The target is a nucleotidyltransferase domain-containing protein from Halobacteria.

Target sequence: MATPDGVDSHTAAANAFVRRVEALDTEGLESLILFGSTARGEASGLDSDVDFLAVVGDDADRATIEDELRDAAYDVMLEHGPVVEVHVLSRSTFETRRDHPFVDRAVRDGDAYV

Starting minibinder sequence: MTEAERNQAAADAAGVPMEVKAAPNGYVFKRPPSSKLTIEQLRAVIRLFEGFIASGRASPSVRRYLEREIELLRERLAELEAAQ

A model of the two together, with the target as the first chain:
Amino acid sequence: MATPDGVDSHTAAANAFVRRVEALDTEGLESLILFGSTARGEASGLDSDVDFLAVVGDDADRATIEDELRDAAYDVMLEHGPVVEVHVLSRSTFETRRDHPFVDRAVRDGDAYV
Amino acid sequence: MTEAERNQAAADAAGVPMEVKAAPNGYVFKRPPSSKLTIEQLRAVIRLFEGFIASGRASPSVRRYLEREIELLRERLAELEAAQ
Repeated sequence: MATPDGVDSHTAAANAFVRRVEALDTEGLESLILFGSTARGEASGLDSDVDFLAVVGDDADRATIEDELRDAAYDVMLEHGPVVEVHVLSRSTFETRRDHPFVDRAVRDGDAYV
Repeated sequence: MTEAERNQAAADAAGVPMEVKAAPNGYVFKRPPSSKLTIEQLRAVIRLFEGFIASGRASPSVRRYLEREIELLRERLAELEAAQ
């Protein structure tokens, strides 16, 4: 029997992370963007991370948001295996720092959620 | 004793406020936010992560994760040291 949905472990981890973050209904989280090899469908094995960029409002309680996102990432890693990396940026940084490597990658090939 | 249990004991002995849990790809380090760690705790977490990387037991994915964690912790440590 094939896996229940045919989804690889990196895609499953990404989906689980998004579901957990959506369930948190976190104040001040403005965008959650999957990028990198998982977003491109190129993730493989133990060598690939699941990468998210979290854009938070300039007035948001960033420390609390980071805590909640880190807890969700830990739970996903424990359940699914792939490392989930969450990179947090303020809205102003996201909009103004074109030279930021994660902003460039998220804009080019990211899948946005939230 | 599992590897996760061994690493938890090392964290406890170093006074690091961290949980180490088994995961499908090894184990995961759950630490407090860096903003809530003292200078001494930041140094201890960094040394623990560096030791784990040096041991060669981390998968490539876990190694990259720990390297990024060390980077973040060093940035916070530098902020606190500059404020001394």

Every structure here is modelled, and every verdict on binding is a prediction drawn from those models rather than a measurement.

Problem: Binder Ser34 sits in a loop and has no steady contact with the target. What does S34M do?

Solution: Predicted binding is essentially unchanged, so the starting design remains the baseline. Met34 forms a hydrogen bond with target Asp67, but through its backbone. The longer, greasier side chain seems to find little to do in this setting.

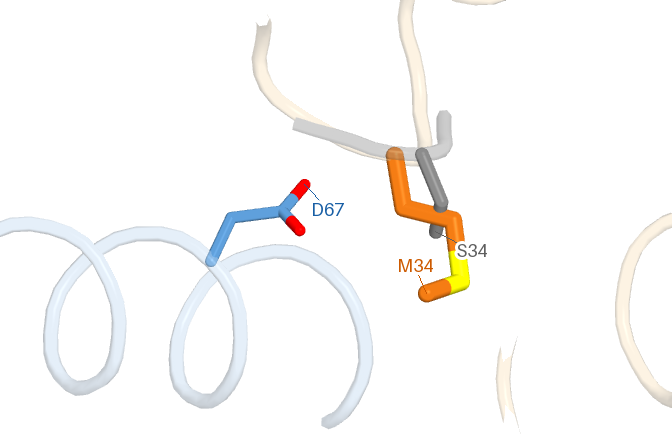
S34M beside target Asp67, with the old binder laid onto the new pose, the old side chain in gray, the new one in orange and the target residue in blue. Here and below, any dashes link polar atoms that lie close in one sampled model; only those that persist from model to model count as bonds in the text.

Problem: Arg31, on the binder's second strand, lies against the like-charged target Arg70, and its backbone hydrogen-bonds to target Tyr74. How does R31Y fare?

Solution: The prediction is a draw, and Arg31 stays. Tyr31 only grazes target Arg70, and the bond to Tyr74 is gone. Any relief from charge repulsion may be cancelled by the lost contact.

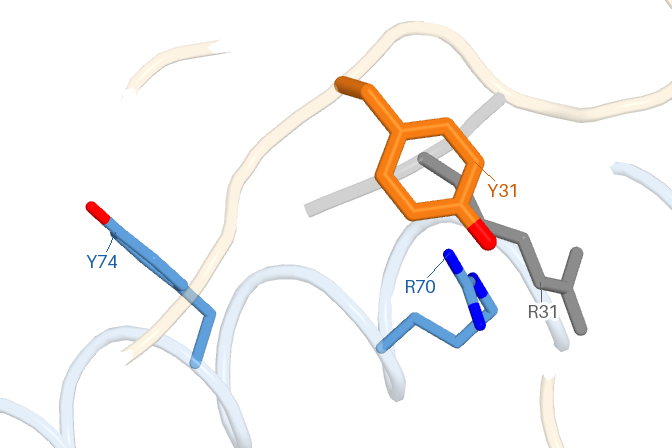
R31Y with target Arg70 and Tyr74.

Problem: Next door on the same strand, binder Lys30 rests against target Tyr74. What happens with K30T?

Solution: This is a predicted loss, and the mutation is dropped. The variant cannot be placed on the target with confidence, so there are no new contacts to read. Threonine may be too short to replace the hydrocarbon stretch that lysine lays against the ring.

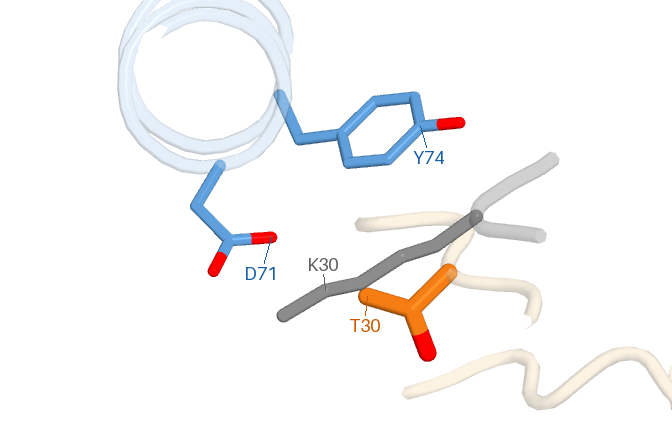
K30T laid onto the baseline pose, near target Asp71 and Tyr74.

Problem: K30H puts a ring where binder Lys30 meets target Tyr74. How does that compare with the baseline?

Solution: It brings another predicted loss, again without a reliable pose, so Lys30 is kept. Both replacements give up lysine's length, flexibility and dependable positive charge, any of which could matter beside this acidic target helix.

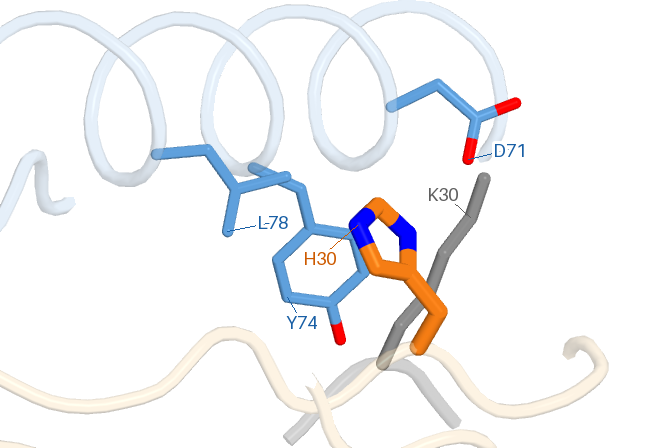
K30H laid onto the baseline pose, near target Asp71, Tyr74 and Leu78.

Problem: Pro60, in the binder's third helix, leans on target Asp47. What is the effect of P60E?

Solution: Neither a gain nor a loss is predicted, and the baseline stands. Glu60 hardly reaches target Asp47. Two neighbouring acids might be expected to repel, but so glancing an encounter probably costs little.

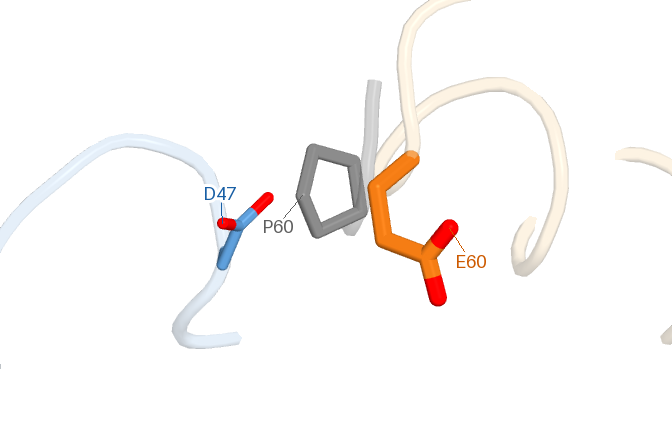
P60E beside target Asp47.

Problem: Binder Tyr27 lies on the second strand, with no lasting contact to the target. What comes of Y27N?

Solution: The result is a predicted gain, and Y27N enters the baseline. Asn27 has no steady partner either, and binder Ser61 loses a hydrogen bond to the backbone of target Leu46. The contacts do not explain this improvement.

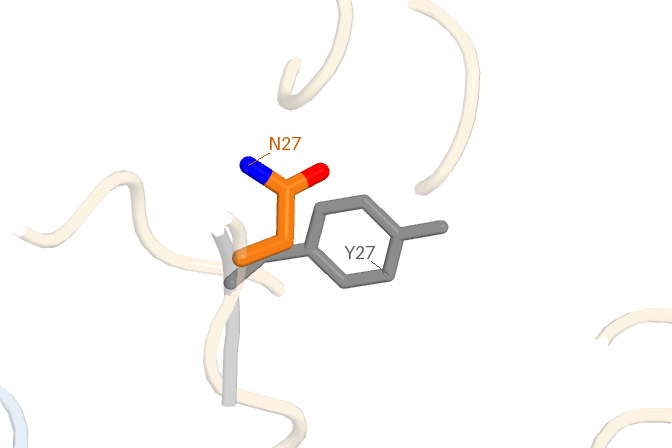
Y27N, with no target residue close enough to draw.

Problem: Binder Pro32, in the loop just after the second strand, has no consistent contact with the target. How does P32Y do on top of Y27N?

Solution: A predicted gain follows, making Y27N/P32Y the baseline. Tyr32 only brushes target Arg70, but its neighbourhood rearranges. Binder Asn27 now hydrogen-bonds to the backbone of target Gly81, and binder Phe29 settles against target Tyr74 and Met77. Meanwhile, binder Val28 leaves target Met77 and Leu78, and binder Pro24 leaves target Gly81.

Proline restricts the backbone, so removing it plausibly lets the strand shift and present a large aromatic side chain to the target's hydrophobic patch.

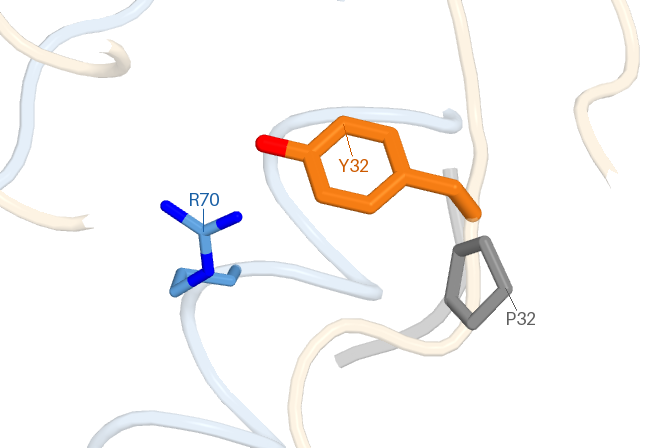
P32Y near target Arg70, with the old binder laid onto the new pose.

Problem: In the Y27N/P32Y baseline, binder Ser34 still lacks a steady target contact. What does S34M do in this background?

Solution: This time it yields a predicted gain, and the baseline becomes Y27N/P32Y/S34M. Met34 again makes a backbone hydrogen bond to target Asp67, and now also lies against target Arg70. Binder Ser35 gains a hydrogen bond to that aspartate, while binder Glu19 both hydrogen-bonds to and packs against target Tyr74. In exchange, binder Pro24 lets go of target Glu79, and target Leu46 loses its packing with binder Ser59 and its backbone-to-backbone bond with binder Ser61.

The earlier mutations probably position the loop so that methionine becomes useful. A mutation that is neutral in one background can be worth revisiting in another.

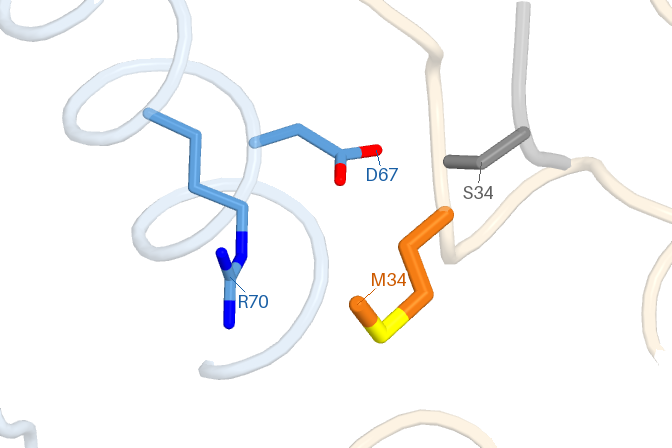
S34M with target Asp67 and Arg70.

Problem: Glu19, on the binder's first strand, packs against target Tyr74 and hydrogen-bonds to it through both backbone and side chain. What happens with E19D?

Solution: The predicted loss is large, and Glu19 stays. Asp19 keeps no steady contact with the target. The charge is the same but the side chain is one carbon shorter, which suggests that reach and geometry matter here.

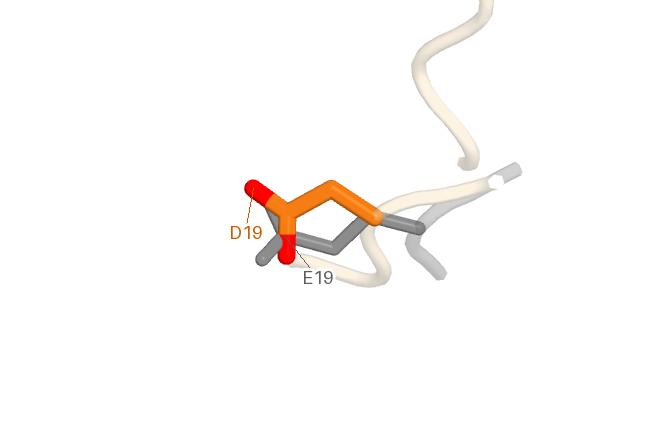
E19D, with the old binder laid onto the new pose and no target residue near enough to draw.

Problem: In the current baseline, binder Arg31 forms salt bridges with target Asp71 and Asp75 and lies against Asp71 and Tyr74. How does R31H fare?

Solution: It is set aside with a large predicted loss. His31 holds no steady contact, and binder Glu19 stops packing against target Tyr74, although binder Arg64 gains packing with target Asp47. Histidine, shorter and mostly neutral, is probably unable to bridge the aspartates. The earlier tolerance of R31Y fits, since Arg31 has no such salt bridges in the starting design.

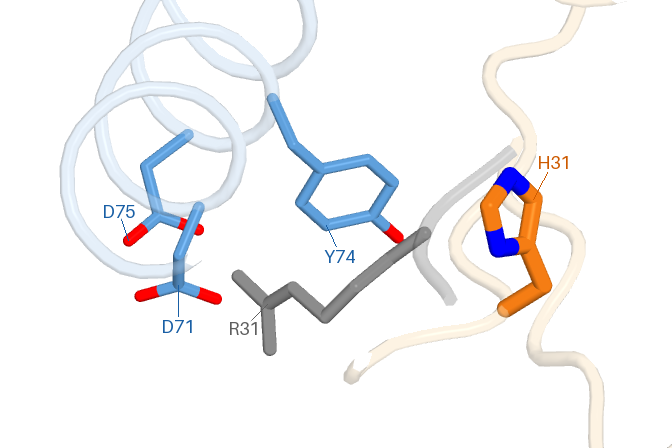
R31H with target Asp71, Tyr74 and Asp75.

Problem: Binder Asn25, in the loop between the first two strands, touches target Gly81 and hydrogen-bonds to its backbone. What does N25H do?

Solution: A large loss is predicted, and the baseline is unchanged. No trustworthy pose emerges. Histidine can form hydrogen bonds, but its ring may not fit where the compact amide meets the target's backbone.

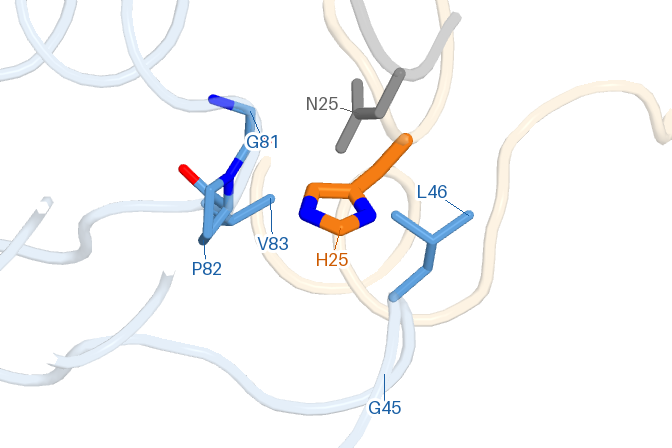
N25H laid onto the baseline pose, among target Gly45, Leu46, Gly81, Pro82 and Val83.

Problem: N25Y replaces the same binder asparagine, the partner of target Gly81, with tyrosine. Where does that leave the design?

Solution: This round also ends in a large predicted loss with an uncertain pose, so Asn25 is retained. With both rings disfavoured, the likeliest reading is that this spot suits a small polar side chain.

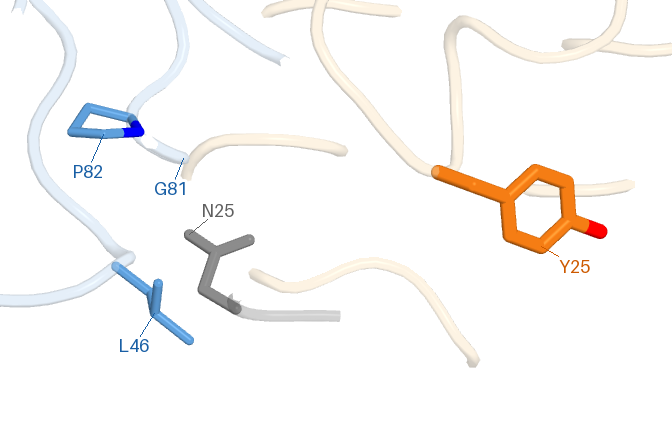
N25Y laid onto the baseline pose, near target Leu46, Gly81 and Pro82.

Problem: Binder Pro60 still rests on target Asp47. What comes of P60N?

Solution: Predicted binding holds level, and the mutation is not adopted. Asn60 makes only a marginal contact with target Asp47, much as glutamate does. Together, the two rounds suggest that the proline's packing contributes little.

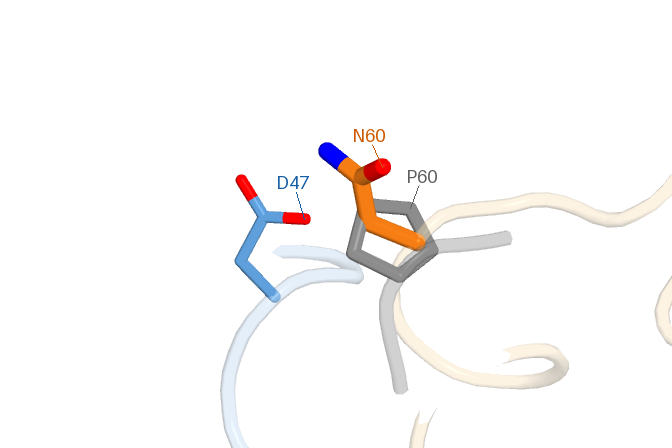
P60N beside target Asp47.

Problem: Ala23, on the binder's first strand, sits against target Leu78. What is the effect of the larger hydrophobic side chain in A23V?

Solution: The mutation causes a large predicted loss and is discarded. The model finds no convincing placement for the variant. Alanine may already fill the available space, so that valine's branched side chain would push the strand away from the target helix.

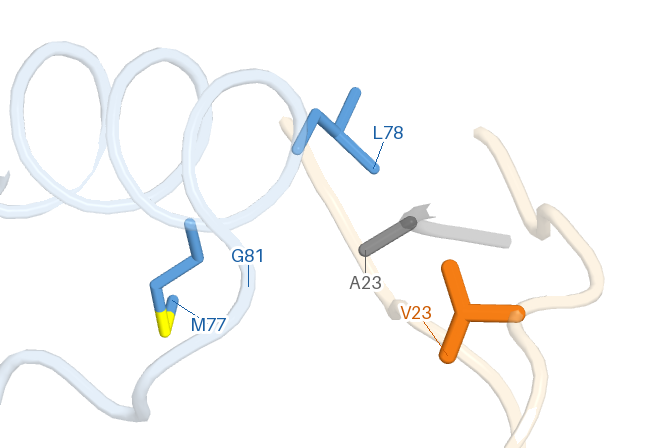
A23V laid onto the baseline pose, near target Met77, Leu78 and Gly81.

Problem: Binder Val20, also on the first strand, only skims target Tyr74. How does V20S do?

Solution: Val20 stays, because serine brings a large predicted loss. Ser20 skims target Tyr74 too, but neighbouring binder Glu19 loses its side-chain hydrogen bond and packing with that ring. Valine favours strand structure and is more hydrophobic than serine, so it may hold this segment where Glu19 needs it.

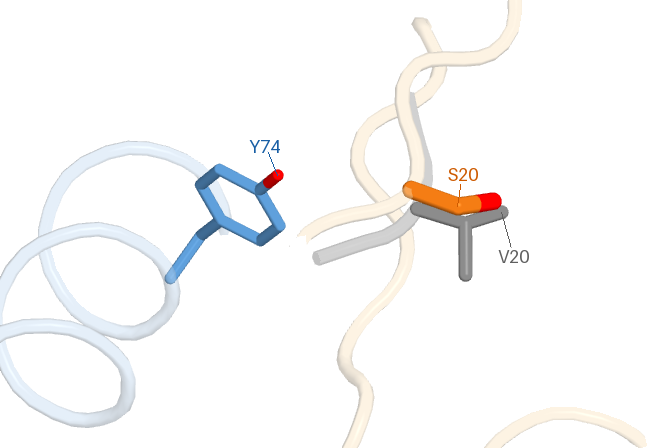
V20S near target Tyr74.

Problem: R31G removes the binder side chain that pairs with target Asp71 and Asp75 and lies on Tyr74. What happens?

Solution: The outcome is a large predicted loss, and Arg31 is kept. Gly31 has no steady contact. Binder Lys30 picks up a salt bridge with target Asp71, and binder Val28 packs against target Tyr74 and Met77. However, binder Glu19 loses its side-chain hold on target Tyr74, and binder Asn27 loses its bond to target Gly81. As with histidine, the effects spread, suggesting that arginine helps position both strands.

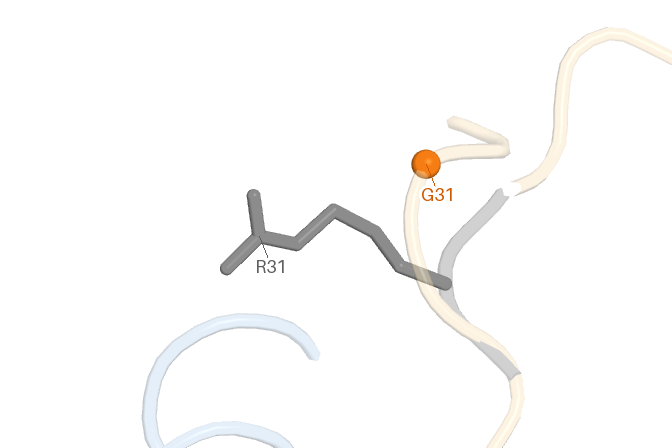
R31G, with the old binder laid onto the new pose and no target residue close enough to show.

Problem: Binder Ala58 lies in the loop before the third helix and has no regular contact with the target. What does A58L do?

Solution: It delivers a predicted gain and joins the baseline. Leu58 has no steady target contact either, so the interface offers no direct explanation. Better packing within the binder is one possibility.

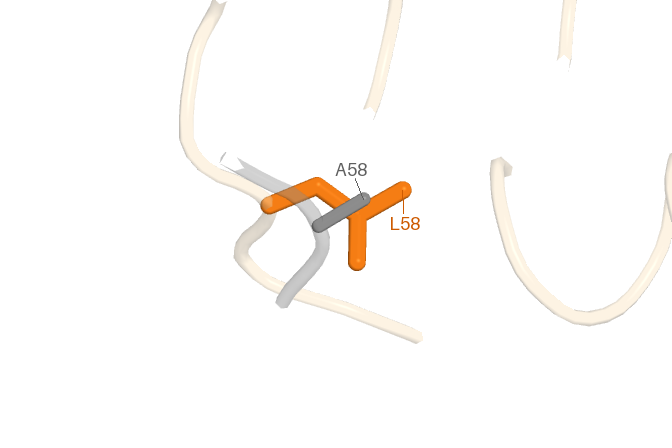
A58L, with no target residue near enough to draw.

The best design overall is Y27N/P32Y/S34M/A58L, which has a confidently modelled interface and a large predicted gain over the start.

Final sequence: MTEAERNQAAADAAGVPMEVKAAPNGNVFKRYPMSKLTIEQLRAVIRLFEGFIASGRLSPSVRRYLEREIELLRERLAELEAAQ

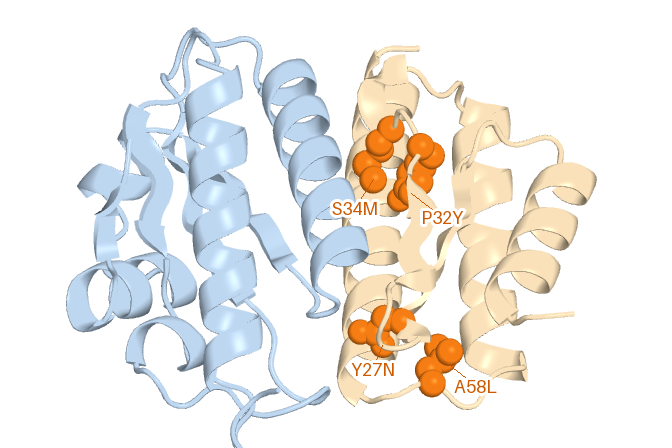
The final complex, with the target in pale blue, the binder in pale orange and the side chains that differ from the start as orange spheres.

The predictions favour a binder that covers the target's hydrophobic patch and meets the charges around it. In the final model, binder Phe29 lies across target Tyr74, Met77, Leu78 and Val83, with binder Tyr65 sharing Met77 and Val83. Binder Lys21 and Ala23 meet target Leu78, and position 23 appears to need a small side chain. Long charged side chains are favoured nearby on the binder: glutamate at 19 to reach target Tyr74, and arginine at 31 to bridge target Asp71 and Asp75. Compact amides at binder positions 25 and 27 bond to the backbone of target Gly81.

Polar contacts complete the site. Binder Tyr32 and Glu69 engage target Arg70, binder Ser35 bonds to target Asp67, and binder Ser61 and Arg64 hold the target loop from Leu46 to Asp49. Of these binder positions only 32 is mutated here, so the roles of the others rest on the modelled structure alone, as do those of Lys21, Phe29 and Tyr65.

On the binder, the predictions argue against valine at 23, rings at 25, a shorter acid at 19, serine at 20, and removing Arg31 once its salt bridges have formed. They also favour keeping Lys30, at least in the starting design, while position 60 tolerates both polar replacements tried. Every retained mutation arises at a position with no steady target contact beforehand, and Met34 and Leu58 have none in the final model. For this target, the predictions favour preserving the close-fitting contacts and varying the residues that may position them.